Researcher: The target is a TusA family sulfurtransferase from Chlorobium: MKTLRRLFLANHDIAYTLDVQGISCPANAVRVKAAVGELKDGELLEVLVDEGEAVLRVARTLKDSGYRIVKVEPREQGLSVIVSKK

The starting nanobody, numbered sequentially, is: QVQLVESGGGLVQAGGSLRLSCAASGLNFYITTMGWFRQAPGKEREFVAAIDFLGDTKYADSVKGRFTISRDNSKNTQYLQMNSLKPEDTAVYYCAAVNFAEEMTLSTVDYWGQGTQVTVSS

In silico complex, binder last:
Amino acid sequence: MKTLRRLFLANHDIAYTLDVQGISCPANAVRVKAAVGELKDGELLEVLVDEGEAVLRVARTLKDSGYRIVKVEPREQGLSVIVSKK
Amino acid sequence: QVQLVESGGGLVQAGGSLRLSCAASGLNFYITTMGWFRQAPGKEREFVAAIDFLGDTKYADSVKGRFTISRDNSKNTQYLQMNSLKPEDTAVYYCAAVNFAEEMTLSTVDYWGQGTQVTVSS
């Protein structure tokens, strides 16, 4: 069953992947904030981030800055966080 | 296998309070959006409240100011504090989960609990 989120992802390309695994807070969030600042309407950013405090801090920074977290998926190591401007 | 187990339902007089709990297992709770829907006899199941993995909350207009959703990631459990209950709150309340930070709507819910009855008498 498709959702609006899944249809949204199917219609957008990941423009950039930023890997902040192994980088501690707050440096990981600073890098992520810089990267999302380059997003254009309709573009997606993939952020690779460690589980636990790192993903929570990065996700909070993104939401507080007005970006939408579209998806968070587990990987073999860490998590993939998909971010959109809207 | 995912299990959502509700508790805390029952009979209460109008103006009273109840606290529902939903213990979750078999899912990655800390990145899951949790929430509640309810269904009165003869009506469609409707959204009540949700709480995402960051702790941000959303409520149906009919319950704002009276109901509070919360979560405890250490216990893999979400809670619904229901205050100032009215007869129109009478329904079966369902725990709901959406994997991976998706918005919670009737069409996006991945897992449902079995439901717990809440009855508010006048």

Modeller: All structures and binding effects here are inferred by computation, and none is measured.

Researcher: The first trial is L54→D/D56→E/E102→T. In the binder's CDR2, L54 rests against target L56, A59, R60 and K63, and D56 forms salt bridges with R60 and K63. In CDR3, E102 lies against target R5. Is the variant a poorer binder than the starting parent?

Modeller: Yes, it is predicted to be far poorer, with no reliable pose. Putting a charge in place of leucine may spoil the packing on the target's helix, but the three edits can't be separated.

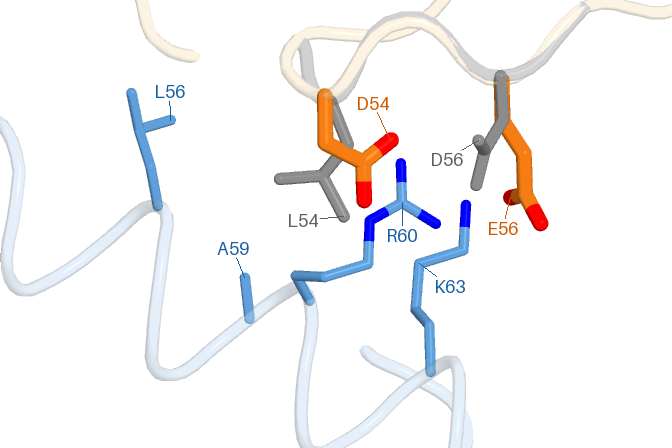
L54→D and D56→E overlaid on the parent's pose near target L56, A59, R60 and K63, with old side chains gray, new ones orange and target residues blue. Only one of the repeated predictions is pictured each time, with dashes for its possible hydrogen bonds; the text follows the consensus of the predictions, so the two can differ.

Researcher: Next is Y30→L/I31→T/F100→L. In CDR1, Y30 hydrogen-bonds to target E51 and I31 sits on target V72, P74 and L79, while F100 in CDR3 grazes target K71 and V72. Does this push affinity up or down?

Modeller: Sharply down, in the prediction, and the binding mode becomes uncertain. Leucine lacks tyrosine's hydroxyl, and threonine brings polarity to a hydrophobic patch. Either could contribute.

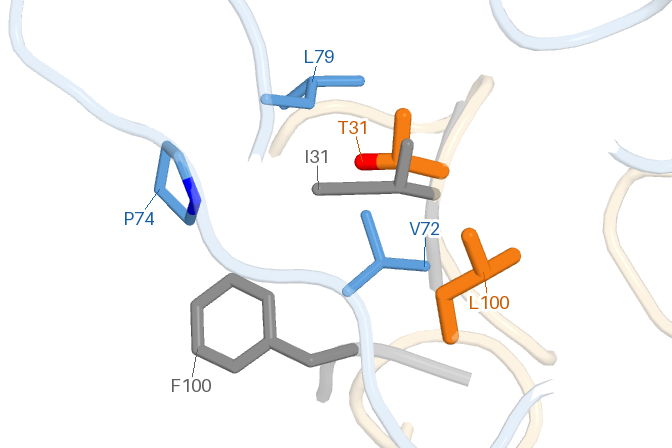
F100→L and I31→T, with target V72, P74 and L79.

Researcher: What is the expected outcome of F53→M? This CDR2 phenylalanine contacts target L56, A59 and V72.

Modeller: Probably improved binding, so it becomes the parent. M53 nestles against target V55 and A59, and binder Y30 now packs against target G52. A flexible hydrophobic side chain may fit this helix face better than a rigid ring.

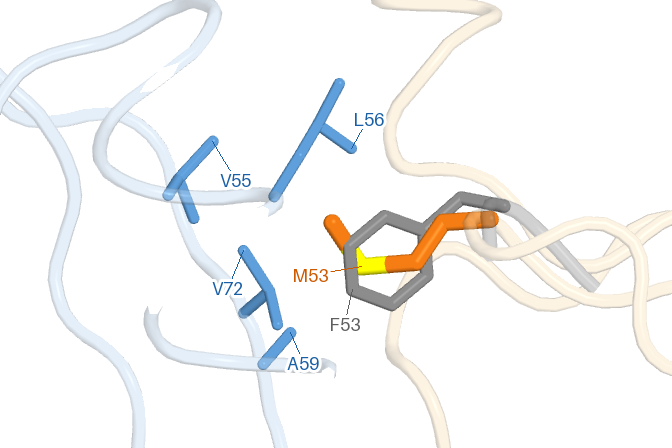
F53→M, with target V55, L56, A59 and V72.

Researcher: Binder Y30 now lies on target G52 and V55, hydrogen-bonding to the G52 backbone, and I31 still covers target V72, P74 and L79. Is Y30→N/I31→L a poorer binder than the parent?

Modeller: Yes, poorer by prediction. N30 makes no lasting contact, L31 keeps target V72 and L79 but loses P74, and binder M53 comes off target V55. Tyrosine's reach and isoleucine's shape may both matter.

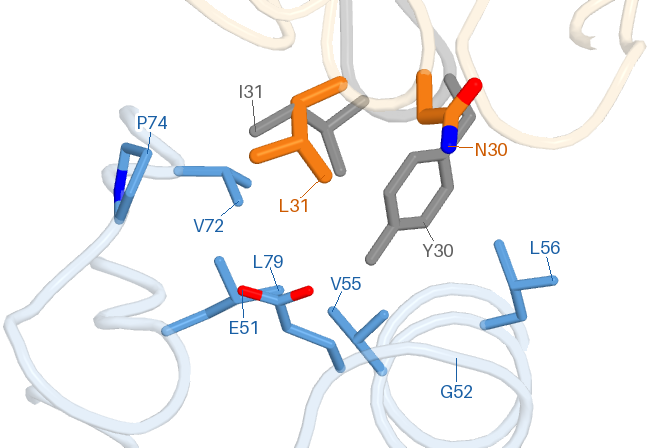
Y30→N and I31→L, with target E51, G52, V55, V72, P74 and L79.

Researcher: Binder D52, in CDR2, forms a salt bridge with target K63. Which way does D52→S move affinity?

Modeller: Far down, according to the model, which finds no dependable pose. Serine has no charge to offer the lysine, which suggests that this pairing anchors the loop.

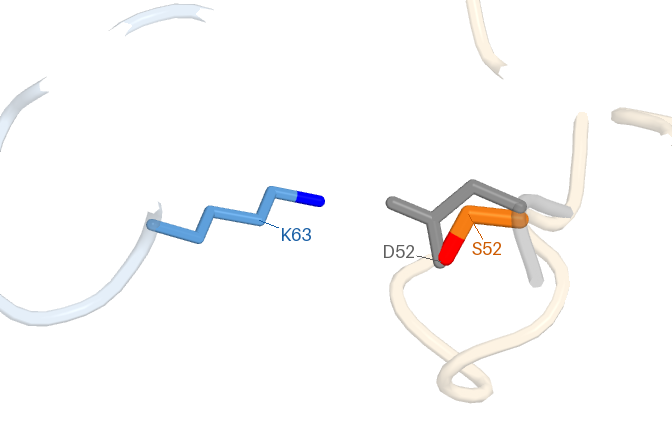
D52→S overlaid on the parent's pose, with target K63.

Researcher: What should we expect from F100→L/D110→H? In CDR3, F100 leans on target K71 and D110 brushes target K2.

Modeller: Probably diminished binding. L100 only skims target R5, V70 and K71, and H110 hardly reaches target R6. Lost packing, or lost negative charge near a basic stretch, could explain it.

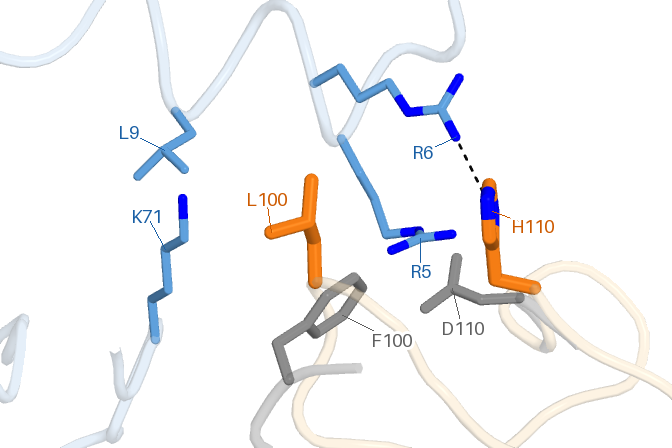
F100→L and D110→H, with the parent overlaid on the new pose near target R5, R6 and K71.

Researcher: Does D52→Y, at the binder aspartate paired with target K63, give a poorer binder than the parent?

Modeller: Yes, a far poorer one is predicted. Y52 finds no steady partner, and binder M53 loses target V55. Both a small and a large neutral residue fare badly here, which points to the charge.

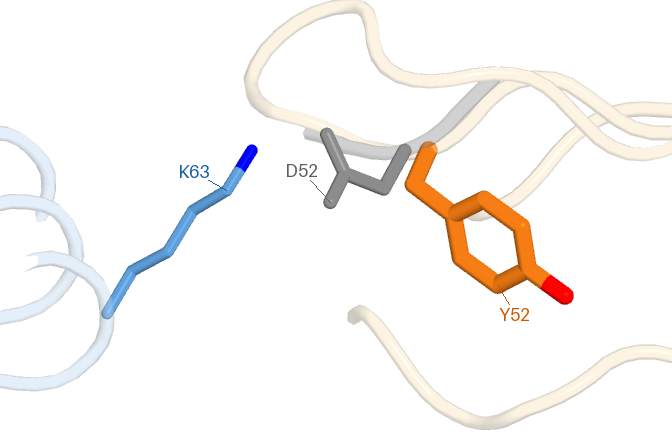
D52→Y, with target K63.

Researcher: I'd welcome your opinion on whether L54→I/S107→R raises or lowers affinity. Binder L54 lies across target L56, A59, R60 and K63, while S107 in CDR3 has no regular contact.

Modeller: It lowers the predicted affinity greatly, leaving no trustworthy pose. Isoleucine's branching near the backbone may fit badly, or arginine may be repelled by the target's basic residues.

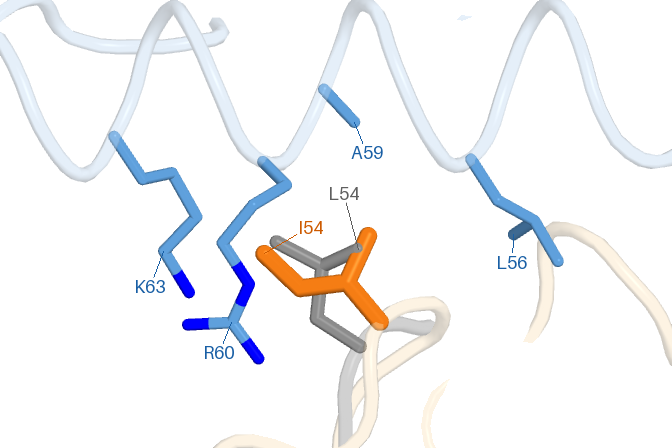
L54→I, with target L56, A59, R60 and K63.

Researcher: What is the expected outcome of E102→G? In the parent, this glutamate only grazes target V70.

Modeller: Probably unchanged binding, so the parent stays. G102 just brushes target R5. The glutamate seems to contribute little in this pose.

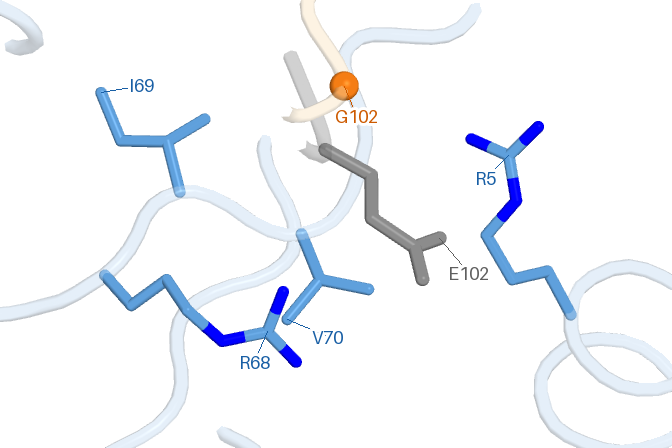
E102→G, with target R5, R68, I69 and V70.

Researcher: Now N28→A/A101→L/E102→T. All three make only glancing contacts with the target: N28 in CDR1 with E51 and P74, A101 with I69, K71 and V72, and E102 with V70. Is this variant a poorer binder?

Modeller: No, it is predicted to be better, and it becomes the parent. A28 has no steady contact, and L101 packs against target R6. T102 rests on target I69 and hydrogen-bonds to the backbone of I69 and V70, including a main-chain bond with V70. Fastening CDR3 to that strand may help, though no edit can be credited alone.

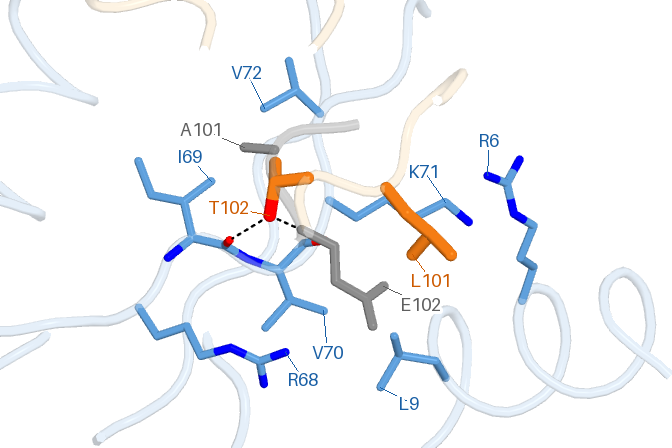
E102→T and A101→L, with target R6, I69, V70, K71 and V72.

Researcher: Binder T32, in CDR1, makes no consistent target contact. Does T32→Y push affinity up or down?

Modeller: Steeply down, as modelled. Y32 finds no partner either, and the pose shifts. Binder Y30, I31 and M53 lose target G52, P74 and V55, respectively. In exchange, M53 meets target L56, F100 meets target V55, and N99 bonds to the target's V72 backbone. The bulky ring may disturb the binder's own loops, but the contacts don't establish that.

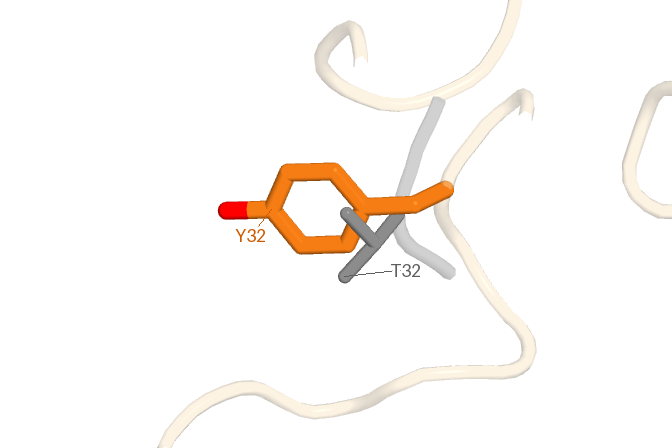
T32→Y, with no target residue close enough to be drawn.

Researcher: What do you expect of D56→Q/L101→Y/V109→L? Binder D56 pairs with target R60 and K63, L101 lies on target R6, and V109's backbone hydrogen-bonds to target K2.

Modeller: Probably much diminished binding. Q56 scarcely touches R60 and K63, Y101 skims target V70, K71 and V72, and L109 loses contact. A salt bridge between binder D110 and target R6 also goes. The lost charge pairs are a plausible cause, though not an isolated one.

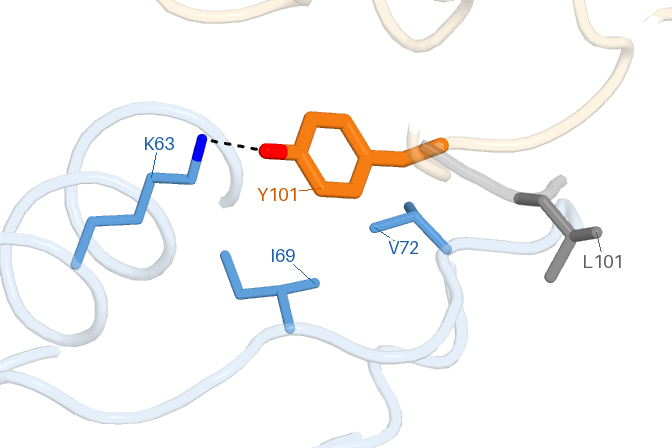
L101→Y, with the parent overlaid on the new pose near target K63, I69 and V72.

Researcher: Next, F100→S/T102→E. Binder F100 now packs against target K71, E73 and P74 and shares a backbone bond with V72, while T102 holds target I69 and V70. Is the variant poorer than the parent?

Modeller: No, the prediction is a better binder, and it takes over as parent. The pose shifts: S100 sits on target V70, and E102 packs against target R68 and V70, forming a salt bridge with R68. Binder A28 gains target P74, Y30 trades target G52 for E51, and I31 trades target P74 for E73. Glutamate seemed dispensable earlier, so its value probably depends on its neighbors placing it near the arginine.

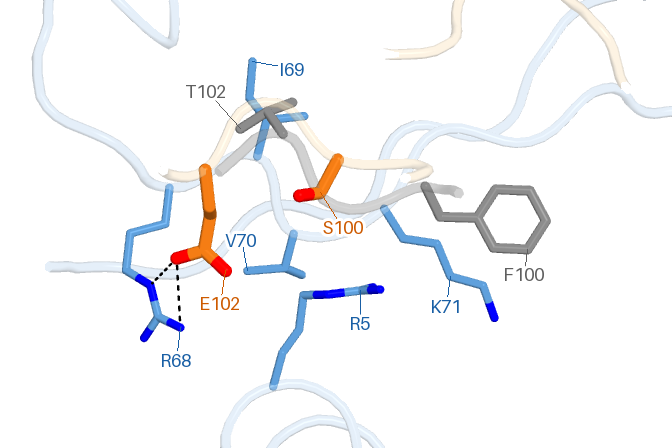
F100→S and T102→E, with the parent overlaid on the new pose near target R68, I69, V70 and K71.

Researcher: What about D56→N, at the binder aspartate bridging target R60 and K63? Is affinity up or down?

Modeller: Down, by prediction. N56 barely reaches K63, and both salt bridges vanish, although binder M53 and L54 gain packing on target A59 and K63, respectively. Asparagine is nearly the same shape, so the charge is probably what counts.

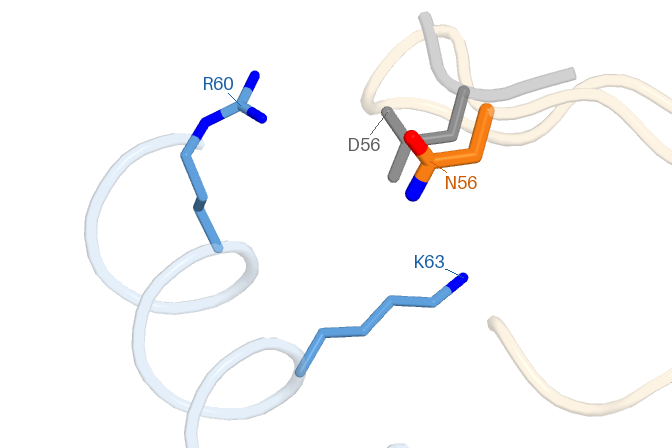
D56→N, with target R60 and K63.

Researcher: What is the likely outcome of L54→T/V98→I/D110→S? Binder L54 contacts target L56, A59 and R60, V98 in CDR3 grazes target R5, and D110 forms salt bridges with target R5 and R6.

Modeller: Probably far weaker binding. T54 loses target L56, though it packs against A59, R60 and K63 and hydrogen-bonds to the last two. I98 and S110 make no lasting contact. The pose shifts, moving binder Y30 from target E51 to G52 and V55, while A28 loses target P74 and I31 loses target E73. The new hydrogen bonds apparently can't repay the lost hydrophobic and ionic contacts.

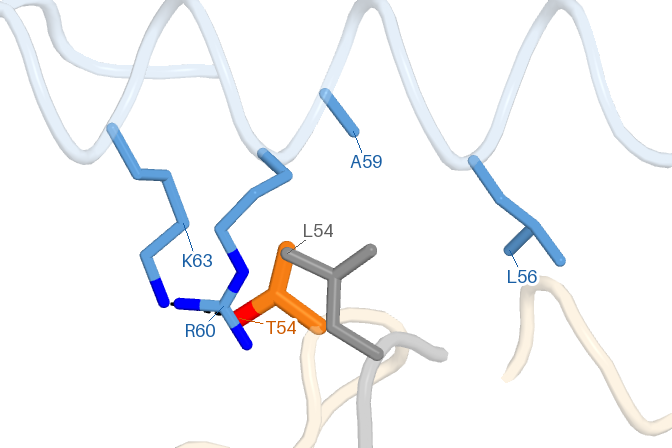
L54→T, with target L56, A59, R60 and K63.

Researcher: Is L54→Y/T108→Y/V109→D a poorer binder than the parent? L54 sits on target L56, A59 and R60. In CDR3, T108 brushes target T3 and R5, and V109 has no steady contact.

Modeller: Yes, it is expected to be far poorer, and no convincing pose emerges. Added bulk might crowd the interface, but this trial can't say which edit is responsible.

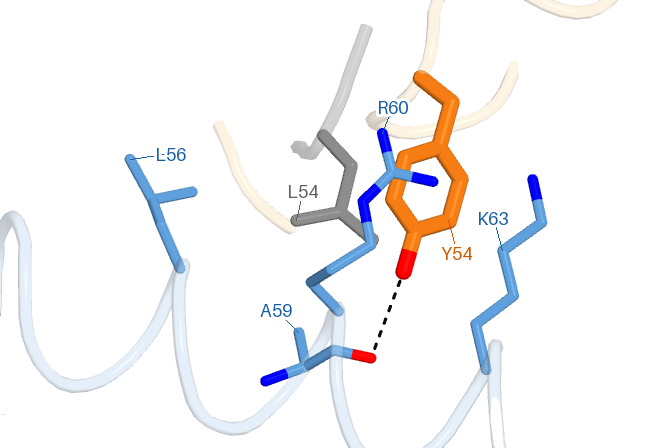
L54→Y, with target L56, A59, R60 and K63.

Researcher: And L54→Y alone, replacing that same leucine on the target's helix? Does affinity rise or fall?

Modeller: Predicted affinity falls heavily, again without a reliable pose, so this edit alone is enough. Variants with aspartate, isoleucine and threonine here also fare badly, albeit alongside other edits. The site seems to favor leucine's particular size and shape.

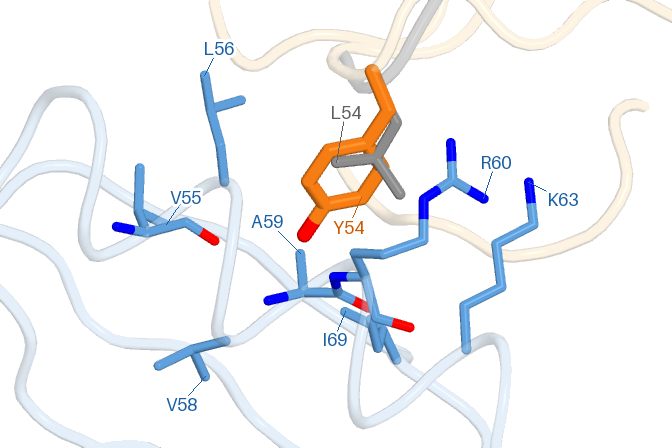
L54→Y overlaid on the parent's pose, with target L56, A59, R60 and K63.

Researcher: What is the expected outcome of E103→P? This CDR3 glutamate has no stable target contact.

Modeller: Probably improved binding, and the edit is kept. P103 has no steady contact either, though binder L54 regains target K63. Proline may stiffen the loop in a useful shape, but the contacts don't really explain the gain.

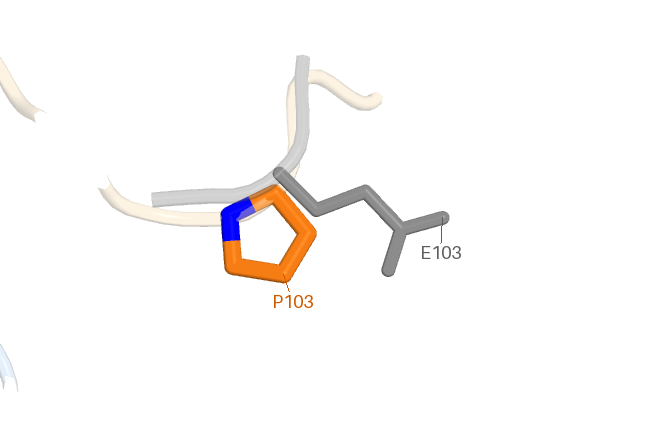
E103→P, with no target residue close enough to be drawn.

Researcher: Which design is best overall?

Modeller: That last variant, which carries N28→A/F53→M/F100→S/A101→L/E103→P and is predicted to bind far better than the start, with a confidently modelled interface: QVQLVESGGGLVQAGGSLRLSCAASGLAFYITTMGWFRQAPGKEREFVAAIDMLGDTKYADSVKGRFTISRDNSKNTQYLQMNSLKPEDTAVYYCAAVNSLEPMTLSTVDYWGQGTQVTVSS

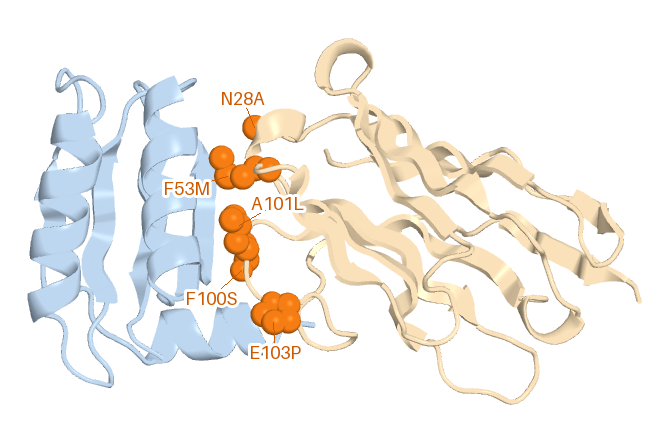
The final complex, with the target pale blue, the binder pale orange and side chains that differ from the start as orange spheres.

Researcher: What does this target want from a binder?

Modeller: The predictions favor hydrophobic packing flanked by acids in CDR2: methionine at 53 against target V55 and A59, leucine at 54 across target L56, A59, R60 and K63, and aspartates at 52 and 56, both pairing with K63 and the latter also with R60. Single edits support all four choices.

With less certainty, they favor a CDR1 with Y30 bonding to target E51 and I31 covering target V72, E73 and L79. In CDR3, binder N99, L101 and S107 make backbone bonds with target V72, I69 and L4, respectively, and the small S100 fits against target R5 and V70. Acids at 102 and 110 meet target R68 and R5, and proline is favored at 103.

The predictions argue against neutralizing binder D52 or D56, replacing L54, or putting a bulky ring at 32, even though that position makes no steady contact with the target.